# Fitting a helical minibinder to a DNA repair methyltransferase

The starting design was a 64-residue minibinder, two helices joined by an acidic loop, and it had no reliably predicted way of sitting on its target. That target was the methylated-DNA--protein-cysteine methyltransferase of a Deltaproteobacteria bacterium. Every structure and binding outcome described here was computed, and none was measured.

Target sequence: MYFAKSYKSPIGVWWLIGTEKGLLRVGRGEEFIQKMKSLFRPLCFEKWPLPEALEEFEGYFKKEIKSFKTPLLLEGTFFQKKVWEKVKGIPWGETRSYKEIAEAIEKPKALRAIGRALGANPLPIFIPCHRVVSKKGLGGFSLGVELKIWLLKHEGAIP

Starting binder sequence: QIDFDRLFAGLNIVHEQLFEEAEYEIEQGSEDDEDISEEARIAEALVAALEDLYQALLELRRAR

Each trial made one substitution in the parent, meaning the best binder up to that point. A substitution was carried forward only if it improved on that parent.

## The two helices

The first trial made L58H in the binder's second helix. With the parent's position unsettled, the leucine had no contacts that could be trusted. The prediction was that L58H was likely a wash. Trading a hydrophobic side chain for a more polar ring left the binder's placement unresolved.

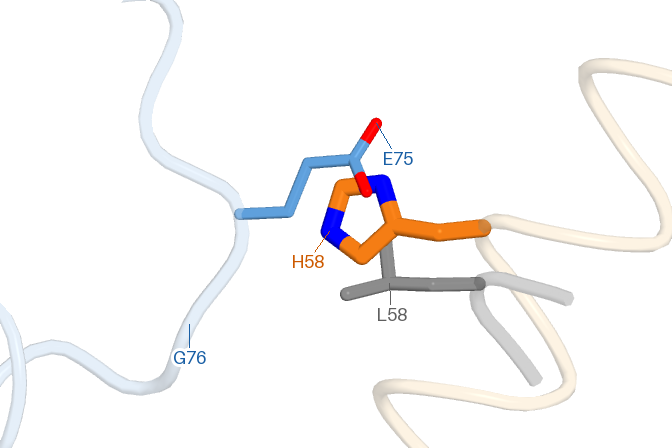
L58H near target E75 and G76, with the old side chain in gray, the new one in orange and the target's residues in blue. These views use one predicted model apiece and draw its polar contacts as dashes; the discussion ignores those that don't recur across predictions.

E51M replaced a glutamate in the same helix, also without a known partner, with a flexible, uncharged side chain. Predicted affinity for the target after E51M was reduced. The variant had no dependable pose either, so although the lost charge may have mattered, there were no contacts to show why.

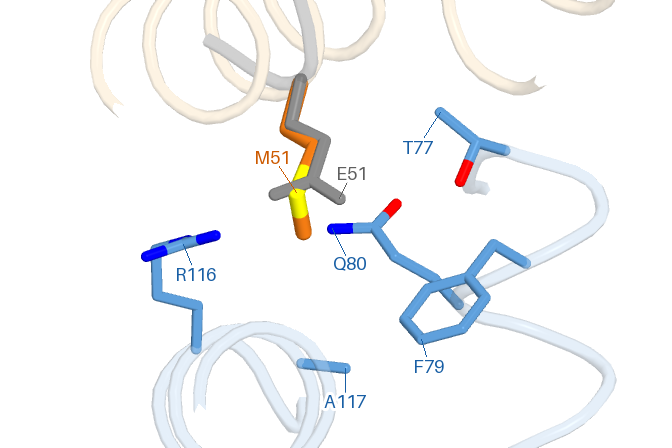
E51M with target T77, F79, Q80, R116 and A117.

In the first helix, E20W put a large aromatic ring in place of another glutamate whose contacts were undefined. According to the prediction, this made the binder worse at holding the target. The complex remained too uncertain to offer a structural reason.

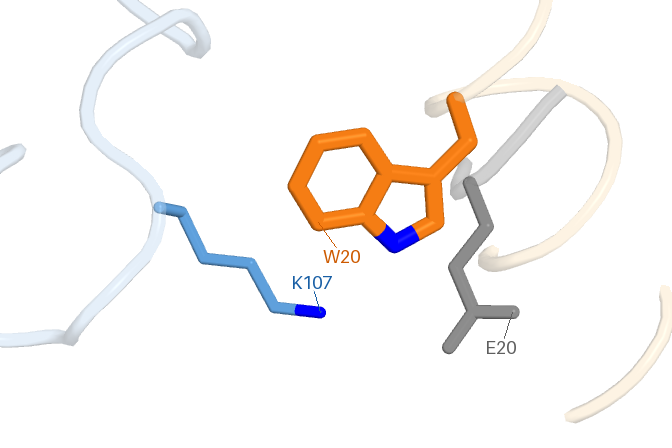
E20W beside target K107.

E23R reversed a charge one turn further along, where the glutamate likewise had no assignable partner. As modelled, it likely made little difference. The binder still found no settled position, and the substitution was dropped.

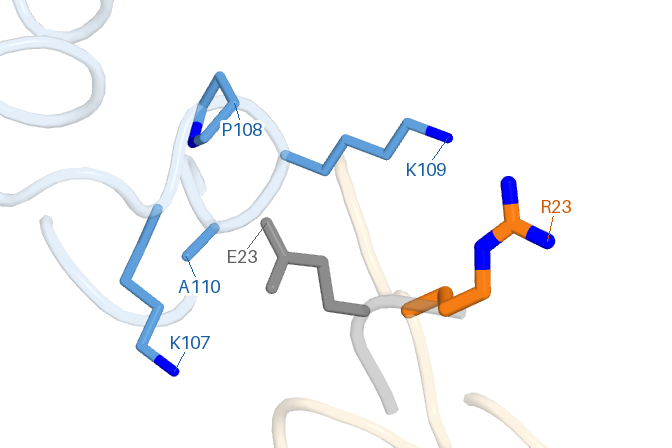
E23R with target K107, P108, K109 and A110.

E23A cut that same glutamate back to a methyl group. Computed affinity afterwards was essentially unchanged. The alanine did rest against target K109, but that small contact brought no evident advantage.

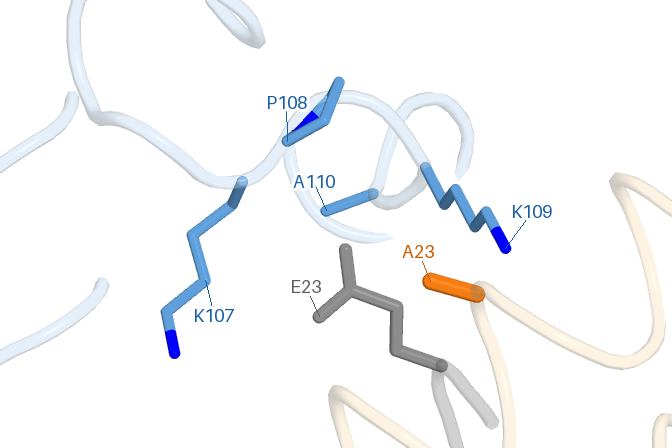
E23A beside the target stretch from K107 to A110.

E23L tried a larger hydrophobic side chain in the glutamate's place. The prediction left the binder no better or worse at holding the target. The leucine made no consistent contact. In this parent, acidic, basic, small and hydrophobic residues at binder position 23 all fared alike.

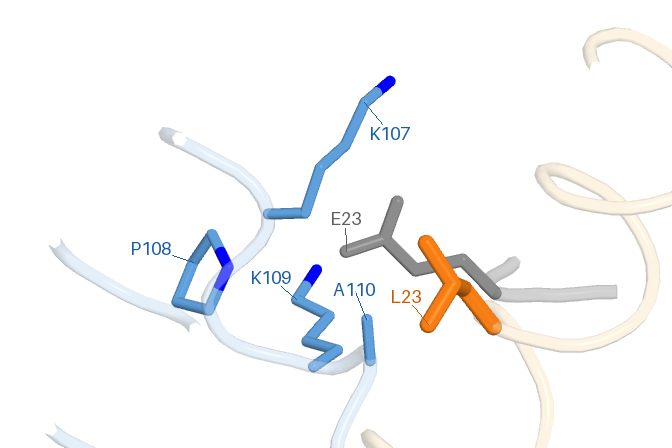
E23L and target residues K107 through A110.

F19Q exchanged a phenylalanine in the first helix, whose contacts could not be assigned, for a neutral amide. F19Q was predicted to be a large improvement, and it gave the new parent. The glutamine lay against target F79, and the binder now had a pose that could be interpreted. Glutamine is slimmer and more flexible than phenylalanine, and can lean on an aromatic ring while keeping a polar tip. That plausibly suited a surface where target F79 lies near charged side chains.

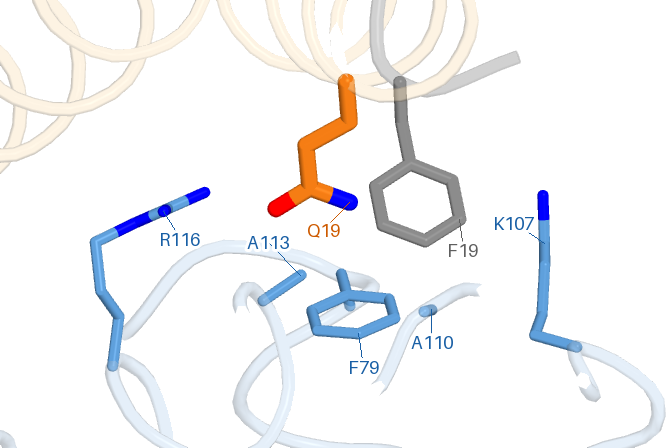
F19Q among target F79, K107, A110, A113 and R116.

## Around the target's arginines

E51Y was made in the parent carrying Q19, where binder E51 only grazed target Q80 and R116. Predicted affinity after E51Y was sharply reduced, and the binder lost its defined placement. Such light contacts hardly accounted for so large an effect. Since methionine had also done badly here, the simplest inference was that a negative charge near target R116 was useful even without close contact, with the tyrosine's bulk perhaps adding to the cost.

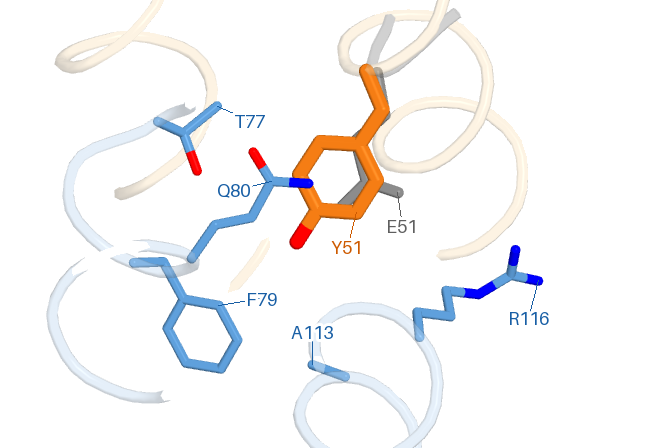
E51Y with target T77, F79, Q80, A113 and R116.

I36L altered the binder's connecting loop, where the isoleucine just brushed target R112. According to the prediction, I36L made the binder better at holding the target, and it joined F19Q in the parent. The leucine packed properly against that arginine. The two side chains are isomers, so the gain probably came from shape: branching one carbon further from the backbone may have let leucine meet more of the arginine's long side chain.

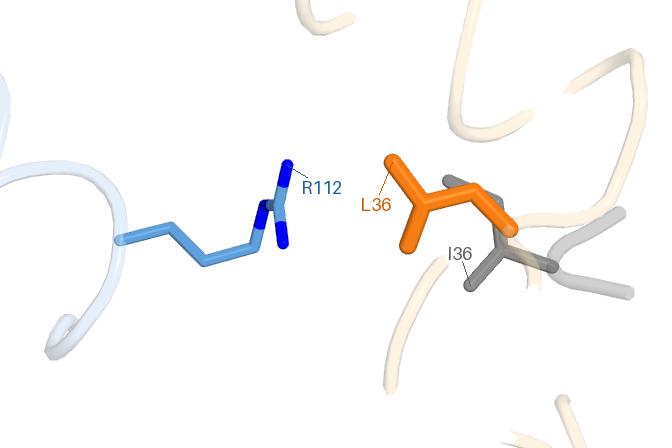
I36L next to target R112.

## Along the second helix

R62S shortened a residue near the binder's C terminus. The arginine had packed against target Y2 and F40, hydrogen-bonded to the backbone of target L39 and formed a salt bridge with target E75, while sitting close to the like charge of target R25. In the model, R62S was likely a wash, and it was not kept.

The serine preserved the backbone hydrogen bond and the contact with target F40, and binder R61 took over the bridge to E75. Further away, binder E23 replaced E16 and E20 as the partner of target K107 and left target A110. These new pairings, along with relief from the repulsion, may have offset what was lost.

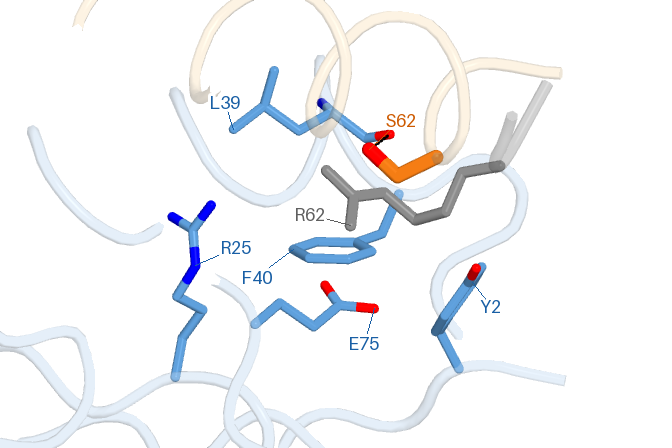
R62S with target Y2, R25, L39, F40 and E75.

E44K reversed the charge of a glutamate that lay against target R112 and formed salt bridges with both it and target R116. Computed affinity after E44K was greatly reduced. The lysine found no lasting partner, binder L36 came off R112, and binder V47 came off R116. A new hydrogen bond from binder Q19 to R116 did not make up for this. A positive charge facing two arginines probably turned attraction into repulsion and loosened the neighbouring packing as well.

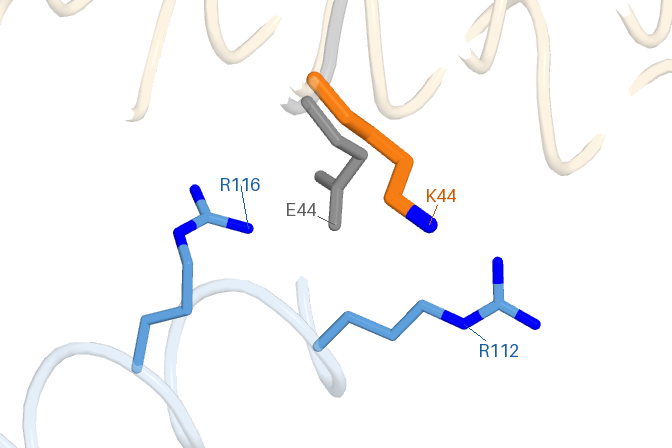
E44K with target R112 and R116.

Y54L removed a tyrosine that rested on target G76 and T77 and hydrogen-bonded to the G76 backbone. The prediction had the binder holding the target less well. The leucine still reached T77, but lost both the packing and the hydrogen bond at G76. Binder F8 and L58 picked up contacts with target F78 and G76, respectively, while binder E16 lost its bridge to target K107. The exposed backbone of this target loop seemed better served by a side chain that could both cover it and bond to it.

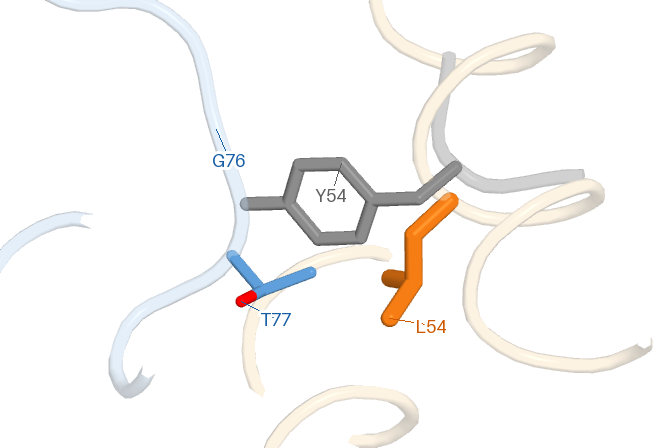
Y54L beside target G76 and T77.

E59L placed a hydrophobic residue where the glutamate leaned on target L39. It was predicted to be neither an improvement nor a setback. Pairing two leucines might look attractive, but the new one only skimmed L39, and binder V47 lost contact with target R116. Apparently too little hydrophobic surface was buried to help, and the parent kept E59.

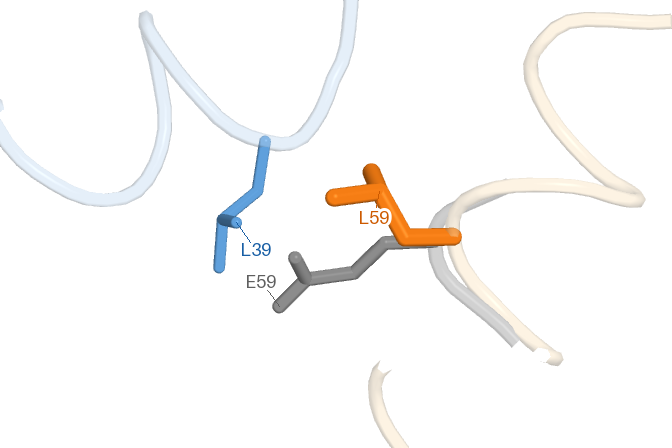
E59L next to target L39.

## The first helix against target T77 and F79

Q19E turned the glutamine lying on target F79 into an acid of nearly the same shape. Expected affinity after Q19E was far lower. The glutamate gave up F79 and formed a salt bridge with target R116, which in turn lost its bridge to binder E51 and its packing with binder V47. The new charge seemed to compete for an arginine that the second helix already held. Gaining a salt bridge can be a poor trade when its partner is taken from elsewhere in the interface.

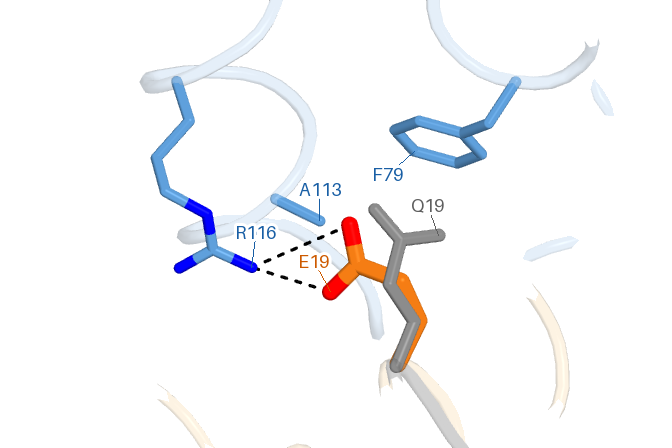
Q19E with target F79, A113 and R116.

H15N, one turn earlier, replaced a histidine that sat against target T77. According to the prediction, H15N weakened the binder's hold on the target. The asparagine made only glancing contact with target T77 and F79. It was still polar, but probably too small to fill the space the ring had occupied.

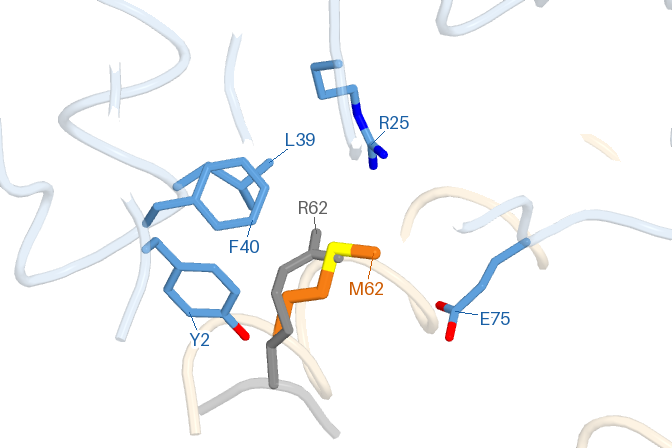
H15N beside target T77 and F79.

## The binder's C-terminal end

R62M returned to the arginine that touched target Y2 and F40, bonded to target L39 and E75, and lay near target R25. The model suggested that R62M was likely a wash, so the arginine stayed. The methionine packed against R25 and F40 but made neither polar interaction. As with serine, binder R61 paired with target E75, and binder E23 left target A110 and took over target K107 from binder E16 and E20. Removing the repulsion again seemed only to balance the loss of the arginine's bonds.

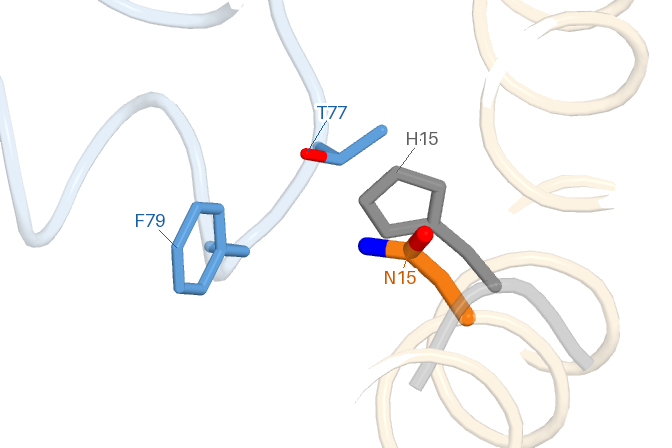
R62M among target Y2, R25, L39, F40 and E75.

R62W put an indole in place of that same arginine, with its contacts to target Y2, L39, F40 and E75. Predicted affinity after R62W was improved, and the substitution entered the parent. The tryptophan spread across target R25, L39 and F40 and hydrogen-bonded to E75, while binder A63 gained a backbone-to-backbone hydrogen bond with L39.

Binder R61 again bridged to target E75, and binder E23 again displaced E16 and E20 at target K107, this time losing its packing on target K109. The same exchange of salt bridges had accompanied serine and methionine without a net gain, so it was unlikely to be the explanation. More probably, tryptophan succeeded by combining a broad, uncharged face with a hydrogen-bond donor.

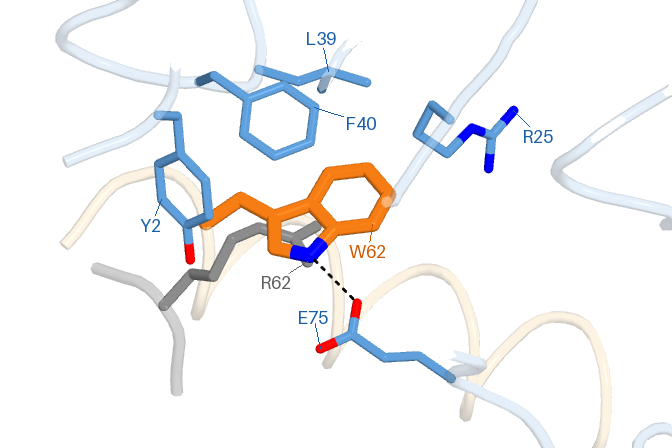
R62W and target Y2, R25, L39, F40 and E75.

## Beside target R116

E51D shortened by one methylene the glutamate that, in this parent, formed a salt bridge with target R116. The prediction made the binder no better or worse at holding the target, and E51 was retained. The aspartate kept the bridge, and binder E23 gained a contact with target A110. Set beside the methionine and tyrosine variants, albeit made in earlier parents, this suggested that charge mattered more than exact length at binder position 51.

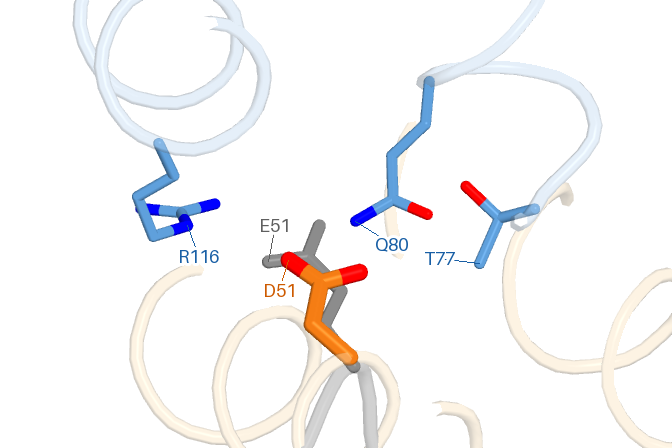
E51D with target T77, Q80 and R116.

A48Q lengthened a second-helix alanine that was only lightly in touch with target R116. As computed, A48Q was likely neutral, and it was not carried forward. The glutamine engaged R116 no more than the alanine had. Binder Q19 gained contact with target A113, and binder E27 formed a salt bridge with target K109, while binder E23 touched target A110 but lost its bridge to target K107. These shifts appeared to cancel out.

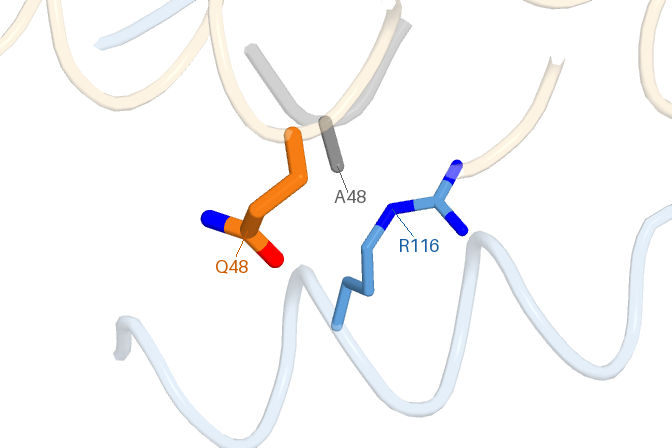
A48Q next to target R116.

## The interface as a whole

The best design carried F19Q, I36L and R62W. It was predicted to bind far better than the starting design, and its interface was modelled with confidence.

Final binder sequence: QIDFDRLFAGLNIVHEQLQEEAEYEIEQGSEDDEDLSEEARIAEALVAALEDLYQALLELRWAR

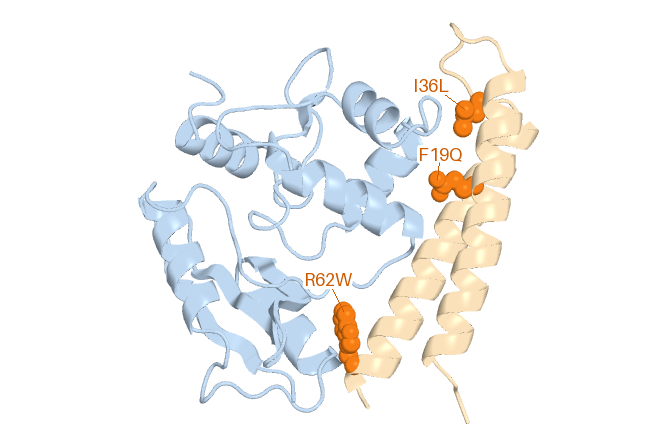
The whole final complex, with the target in pale blue, the binder in pale orange and the side chains that differ from the start as orange spheres.

Along the first helix, binder N12, H15 and Q19 covered target T77 to F79, with N12 hydrogen-bonded to the backbone of F78. The predictions favored histidine over the smaller asparagine at position 15, and strongly favored neutral glutamine over phenylalanine or glutamate at 19. Further along, binder E23 and E27 met target K107 and K109, although the pairings with these lysines often shifted with little predicted consequence.

At target R112 and R116, the predictions favored leucine at binder position 36 for packing, with acids at 44 and 51 for salt bridges. Either glutamate or aspartate served at 51. Toward the binder's C terminus, they favored aromatic residues that could also donate a hydrogen bond: Y54 on target G76 and T77, and W62 across target R25, L39, F40 and E75. Binder L58, E59, R61 and A63 completed that patch.

The changes to avoid, by these predictions, were a positive charge at binder position 44, loss of the acid at 51, a competing acid at 19, tryptophan at 20, and smaller replacements for the rings at 15 and 54. Overall, the modelled target favored a binder with second-helix acids facing its two arginines, a neutral amide on F79, and rings able to both pack and hydrogen-bond along the adjoining surface.